Researcher: The target is the periplasmic monoheme cytochrome c553 from Campylobacterales: MTTTKKILVSIAILGSITLFANSGESLYKACASCHGANGEKAALGKSEVIKGWDSKKVQNALHGYKDGTYGKVMKGVMKGQVARLSDEDIKALGDYIATFK

The starting design is a 90-residue minibinder: SPEEEGARNYLEGMKEVLRETLREHRRNRRRNRGNRRALRELDEKLERTIREMRRWIRIFLRLHFPPETQRRLEREFMREFEEFLEEAMQ

Here is the predicted structure of the unmutated complex.
Amino acid sequence: MTTTKKILVSIAILGSITLFANSGESLYKACASCHGANGEKAALGKSEVIKGWDSKKVQNALHGYKDGTYGKVMKGVMKGQVARLSDEDIKALGDYIATFK
Amino acid sequence: SPEEEGARNYLEGMKEVLRETLREHRRNRRRNRGNRRALRELDEKLERTIREMRRWIRIFLRLHFPPETQRRLEREFMREFEEFLEEAMQ
């Protein structure tokens, strides 16, 4: 049973490509201090609570933050936070956040 | 650079959050005039919120920049944030 080991080696080999090294769970670590471990917190008491959002809603919001078309008082902060996320990163985050109960 | 422009957006966003936070704080103090316990709790909450903002700026810079650039931007951004805070508190 070396399938898991081969997958881990493939991940390491492709690690120079940001797409594979950036799981939704790993990417969310930067978000958790503000949004809570399960998306349950309003960031600084200002953001929406993101627990309960589906993946598409998350992805649309993150894309909107990146291009400056979404958000209220947290708009500038979130634009800065997500500026370097690829489309693949945004999808991975959306799918992970959608698992929050 | 695009990376430092993103950091500038983050700092300016944090200043906007601070401005709104102080506006709410002042409103809440007016609503609780004469209630010493409530005023103390509001002031303590504001202090915690500002402490979080400082921490978030540092975390953001440490996550997004190599050490040399991060240390330079941290010094610059914290100075700018503290100056803005001082102005906003008057």
């Amino acid at each position: 049973m070396t399938t898991t080991k081969k997958i881990l080696v493939s991940i390491a080999i492709l690690g120079s490509i940001t797409l594979f090294a950036n799981s939704g769970e790993s990417l969310y670590k930067a978000c958790a201090s503000c949004h809570g471990a399960n998306g349950e917190k309003a960031a600084l008491g200002k953001s929406e609570v993101i627990k309960g959002w589906d993946s598409k809603k998350v992805q649309n919001a993150l894309h909107g933050y990146k291009d400056g078309t979404y958000g209220k008082v947290m708009k500038g902060v979130m634009k800065g936070q997500v500026a370097r996320l690829s489309d693949e990163d945004i999808k991975a985050l959306g799918d992970y956040i959608a698992t929050f109960k | 650079s695009p990376e430092e422009e993103g950091a500038r957006n983050y700092l300016e966003g944090m200043k906007e959050v601070l401005r709104e936070t102080l506006r709410e704080h002042r409103r809440n103090r007016r609503r609780n005039r004469g209630n010493r316990r409530a005023l103390r709790e509001l002031d303590e909450k504001l202090e915690r919120t500002i402490r979080e903002m400082r921490r978030w700026i540092r975390i953001f810079l440490r996550l997004h920049f190599p050490p040399e650039t991060q240390r330079r931007l941290e010094r610059e951004f914290m100075r700018e944030f503290e100056e803005f805070l001082e102005e906003a508190m008057q």

Where does it sit?

Modeller: Binder helix 1 runs past target K46, V73, M74, V77 and R84, while helix 2 covers target A30, C34 and Q81. Both reach target L44 and G80. All structures and binding effects here are computed, and none is measured.

Researcher: What does W56L do in the first round?

Modeller: The helix 2 tryptophan rests against target C34, A43 and L44. With leucine, predicted affinity is higher, so this becomes the parent, the design that further substitutions build on. Leucine contacts target S33, C34 and L44, and binder M14 and E52 now reach L44 too. The smaller side chain may let its neighbours settle closer.

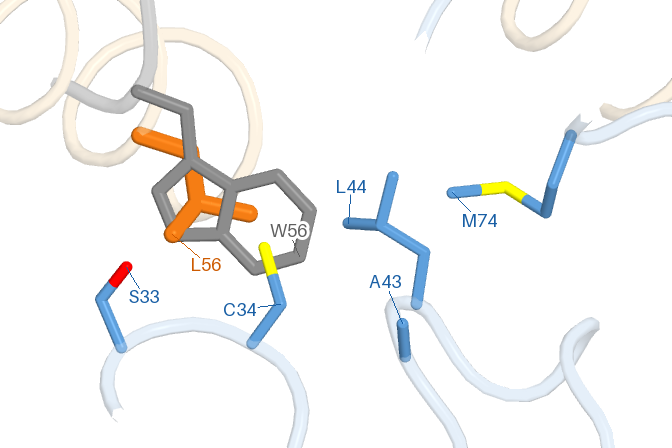
W56L beside target S33, C34, A43 and L44, with the old side chain gray, the new one orange and target residues blue. Here and below, any dashes link polar atoms that lie close in one sampled model; some don't hold up in repeat predictions, and the text doesn't count them.

Researcher: And G6D/H64R?

Modeller: Binder G6 grazes target G80, and binder H64 lies against target R84, with a backbone hydrogen bond. The pair comes out ahead in the prediction and is kept. The aspartate meets target A83 and forms a salt bridge with R84, which binder E3 no longer leans on. The arginine hydrogen-bonds to the target's Q81 backbone. Either new interaction could explain the gain.

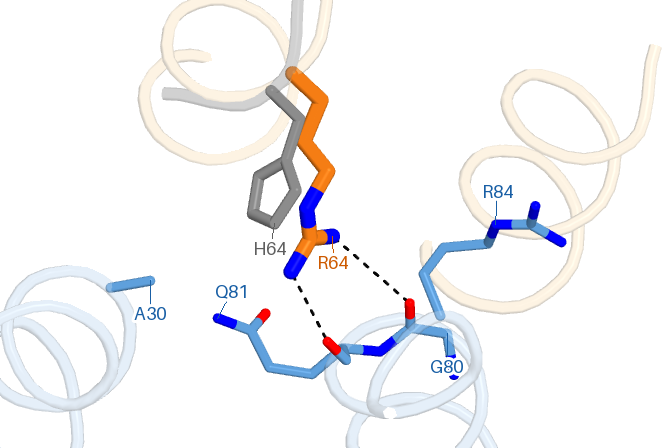
H64R with target G80, Q81 and R84.

Researcher: How about V17S/I59S?

Modeller: Binder V17 nestles among target K46, V73 and M74, while I59 hardly reaches target S33. Predicted affinity is far lower, and the parent stays. No reliable bound arrangement emerges to inspect. Putting polar serine against a largely hydrophobic patch is a plausible cause, though losing the isoleucine may also matter.

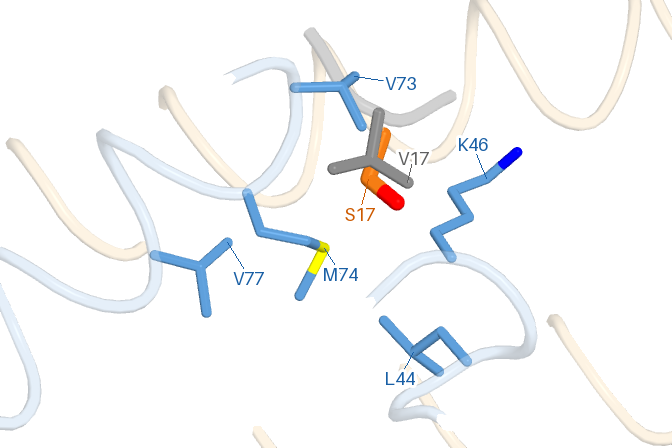
V17S with target K46, V73 and M74.

Researcher: What happens with E20D/L63M?

Modeller: Binder E20 touches target V73, and binder L63 touches target A30. This is a predicted gain, and both substitutions carry forward. Those contacts persist, and the aspartate adds a salt bridge to target K46. The shorter acid may place its charge better, but methionine's share cannot be separated.

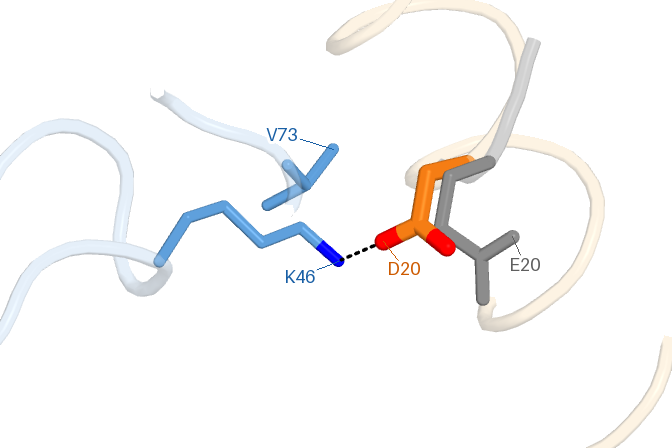
E20D with target K46 and V73.

Researcher: And D6E/R55E?

Modeller: Binder D6 contacts target A83 and pairs with R84, while R55 only brushes target S33. The variant is inferior to the parent by the score. Binder E6 keeps target A83 but loses R84, and E55 has no lasting contact. The longer acid may misplace its charge, and a new bridge from binder E52 to target K41 apparently does not compensate.

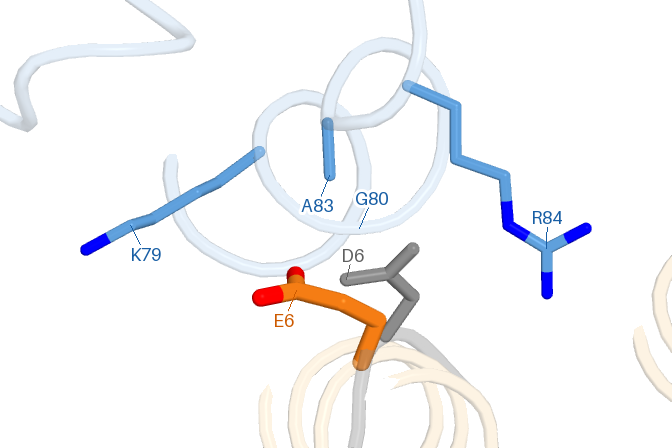
D6E with target A83 and R84.

Researcher: What about E52L alone?

Modeller: The glutamate lies against target L44. Leucine comes out behind in the prediction. It touches the same residue, but binder M53 loses that contact, and the bridge to target R84 passes from binder D6 to E3. These shifts may outweigh any benefit of pairing two leucines.

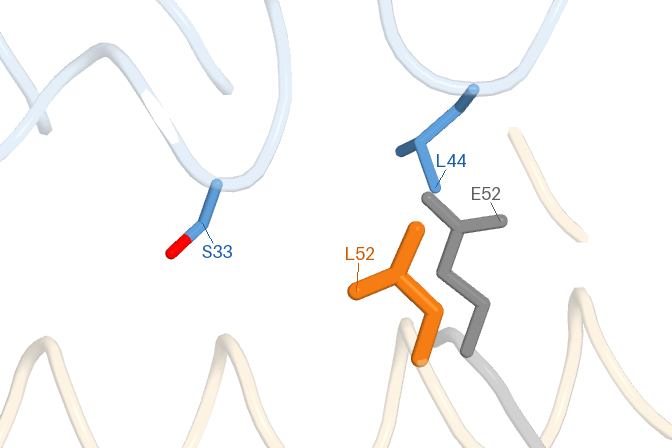
E52L with target S33 and L44.

Researcher: How does D6L/F60I fare?

Modeller: Binder D6 holds the bridge to target R84, and F60 covers target G80 and Q81. The predicted loss is large. Leucine still touches target A83 and R84 but cannot pair charges, isoleucine scarcely reaches target Q81, and binder R64 ends up near the like-charged target R84. Poorer packing and repulsion could both contribute.

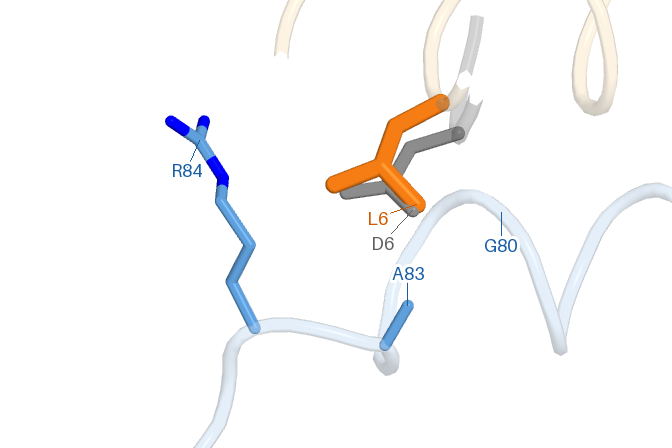
D6L with target G80, A83 and R84.

Researcher: And D6L/E16D?

Modeller: Binder D6 again starts paired with target R84, while E16 skims target V73. Predicted affinity is lower than the parent's. Leucine makes the same contacts as before, binder E3 takes over the bridge, and D16 remains peripheral. The milder loss suggests that F60I accounts for much of the previous round's drop.

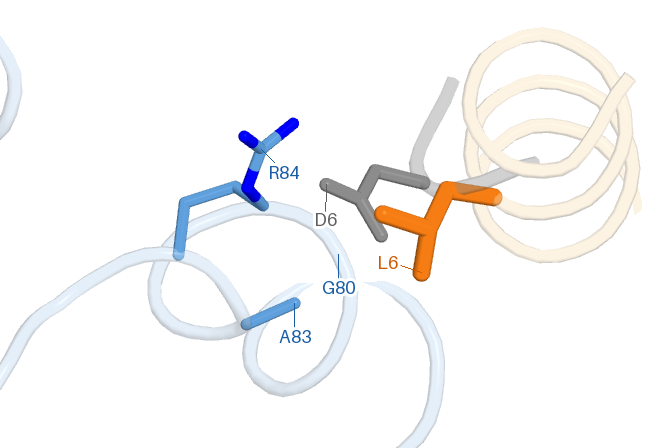
D6L beside target A83 and R84.

Researcher: What does E24D do?

Modeller: The glutamate forms a salt bridge with target K46. The prediction is essentially unchanged, so the parent keeps E24. Aspartate makes the same bridge, suggesting that either length can deliver the charge here.

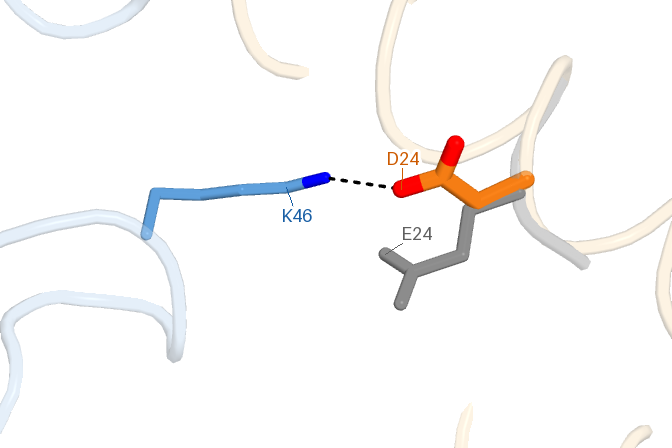
E24D with target K46.

Researcher: And Y10F?

Modeller: The tyrosine leans on target V77. The variant is about level by the score and is not adopted. Phenylalanine keeps that contact and adds target Q81, so the hydroxyl seems dispensable.

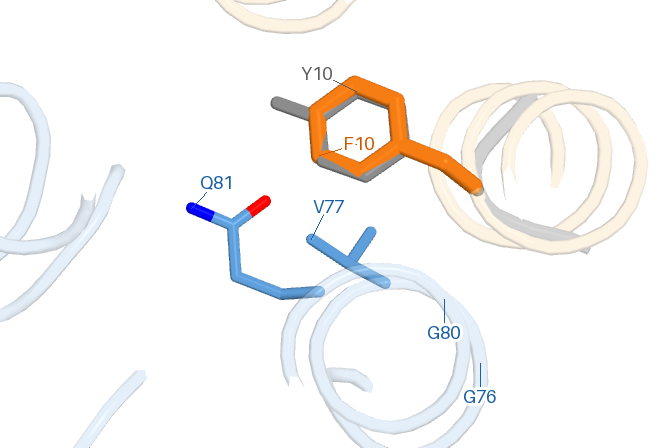
Y10F with target V77, G80 and Q81.

Researcher: What about E52D/R64H?

Modeller: Binder E52 contacts target L44, and R64 hydrogen-bonds to the target's Q81 backbone. Together the substitutions bring a predicted loss. Both shorter side chains only graze those partners, and binder D6 no longer lies snugly against target R84. Lost reach is a likely reason, though neither substitution is isolated.

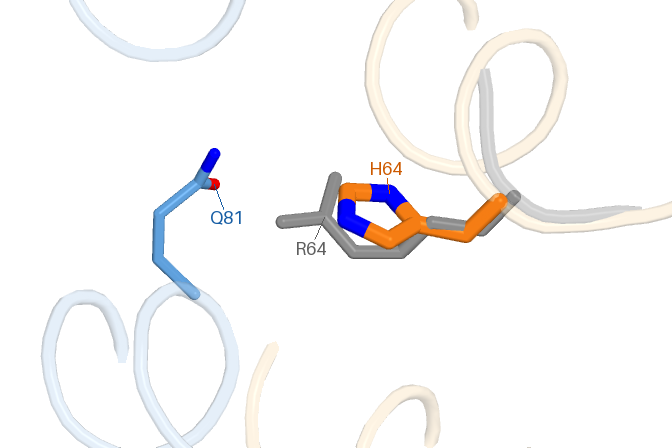
R64H with target Q81.

Researcher: How does T21W/E52A compare?

Modeller: Binder T21 just brushes target K46, while E52 rests on target L44. Predicted affinity is about the same, and the parent stays. Tryptophan lies along target K46 and hydrogen-bonds to the L44 backbone, while alanine nearly loses L44. The effects may cancel, or both may be small.

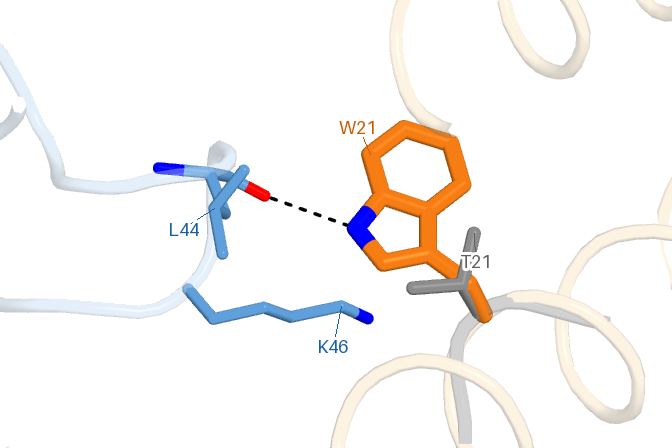
T21W with target L44 and K46.

Researcher: And V17L?

Modeller: In this parent, the valine sits against target V73 and M74. Leucine comes out far behind in the prediction. It touches both, plus target K46, so the contacts alone do not explain the result. The spot may suit valine's compact, branched shape too closely to accept a longer side chain.

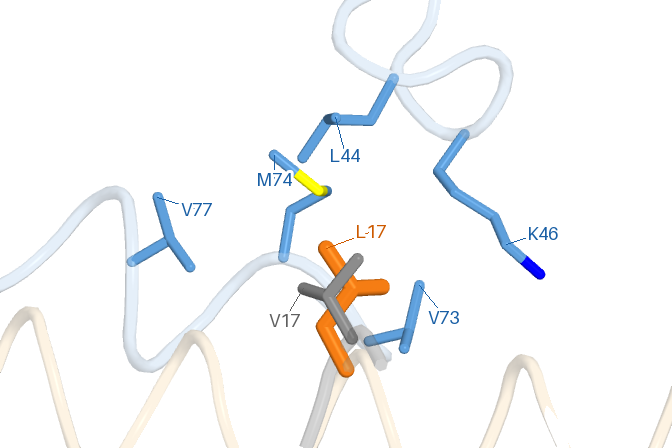
V17L with target K46, V73 and M74.

Researcher: What happens with D6Y/L56F?

Modeller: Binder D6 bridges to target R84, and L56 touches target S33, C34 and L44. The pair is inferior by the score. Both rings keep their predecessors' neighbours, but the bridge disappears, binder R64 nears target R84, and binder E52 leaves target L44. Lost charge pairing and renewed bulk at position 56 are both plausible causes.

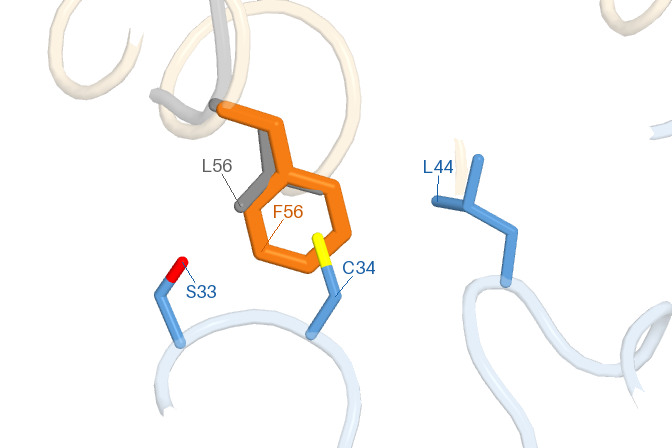
L56F with target S33, C34 and L44.

Researcher: And Y10L/F60S?

Modeller: Binder Y10 covers target V77, and binder F60 covers target G80 and Q81. Predicted affinity is much lower. Leucine trades target V77 for Q81, and serine hydrogen-bonds to Q81 but leaves G80. Glycine exposes a flat stretch of helix that a ring can cover, so losing aromatic surface probably hurts.

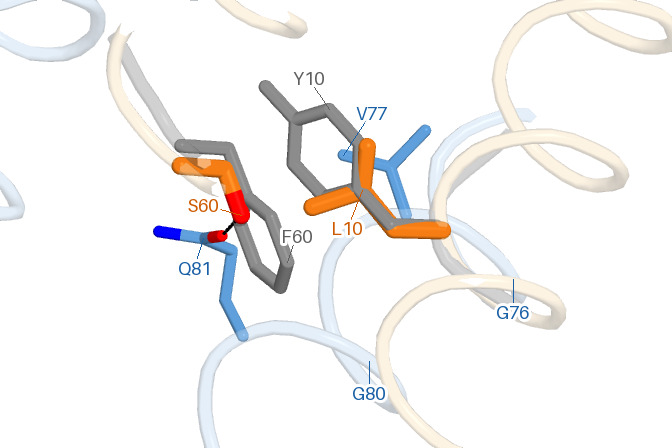
Y10L/F60S with target V77, G80 and Q81.

Researcher: What about F60N/M63W?

Modeller: Binder F60 lies over target G80 and Q81, with M63 against target A30. There is a large predicted loss. Asparagine hydrogen-bonds to target Q81, tryptophan touches target K29 and A30, and binder R64 loses its bond to the target backbone. Again a polar contact seems a poor replacement for the ring, though tryptophan's bulk may contribute.

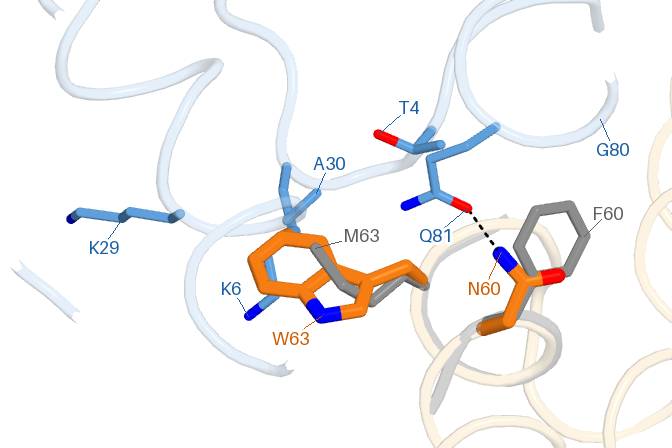
F60N/M63W with target K29, A30, G80 and Q81.

Researcher: How does L56M do?

Modeller: The leucine meets target S33, C34 and L44. Methionine comes out behind in the prediction. It keeps the latter two but loses S33, and its flexible, unbranched chain may fill the space less well.

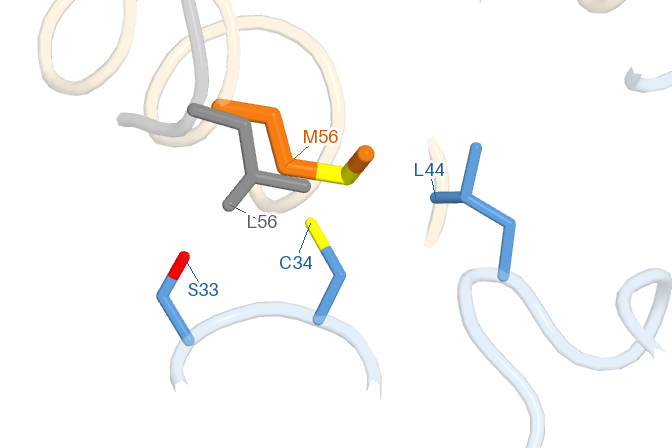
L56M with target S33, C34 and L44.

Researcher: And N9T?

Modeller: The asparagine makes only glancing contact with target G76 and G80. Threonine is superior by the score and is kept. It settles against target K79 and G80, where its methyl-bearing branch probably fits the shallow surface better.

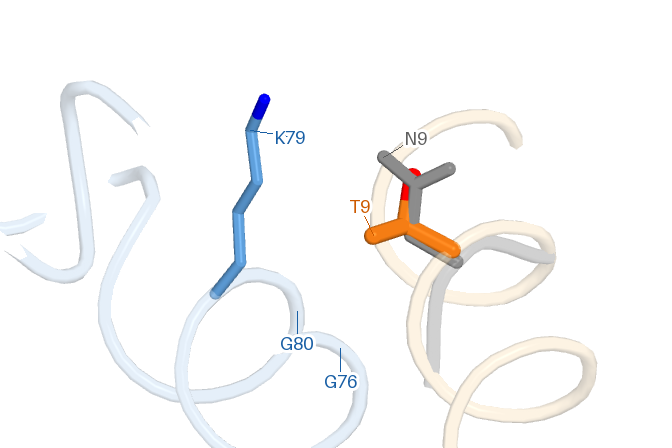
N9T with target G76, K79 and G80.

Researcher: Which design is best overall?

Modeller: The one carrying G6D/N9T/E20D/W56L/L63M/H64R, which comes out far ahead of the start in the prediction and has a confidently modelled interface: SPEEEDARTYLEGMKEVLRDTLREHRRNRRRNRGNRRALRELDEKLERTIREMRRLIRIFLRMRFPPETQRRLEREFMREFEEFLEEAMQ

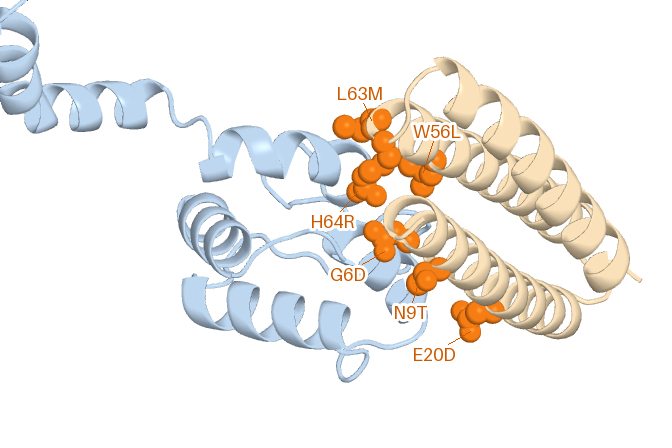
The final complex, with the target pale blue, the binder pale orange and side chains that differ from the start as orange spheres.

Researcher: What does this target want from a binder?

Modeller: The predictions favor a closely fitted hydrophobic centre. Single substitutions support valine at binder position 17, against target V73 and M74, and leucine at 56, against target S33, C34 and L44. Phenylalanine at 60, over target G80, also looks important, though that evidence comes from paired substitutions. Threonine suits position 9, and either tyrosine or phenylalanine serves at 10.

Around that centre, they favor acids facing the target's basic residues: aspartate at binder 6 for target R84, and aspartate at 20 with either acid at 24 for target K46. Arginine at 64 reaches the target's Q81 backbone, and methionine at 63 covers target A30. The choices at 6, 20, 63 and 64 also rest on paired substitutions.

The predictions argue against enlarging binder V17 or making it polar, placing an aromatic or methionine at 56, putting leucine at 52, removing the ring at 60, and lengthening or neutralizing D6. An added contact is no guarantee of a predicted gain.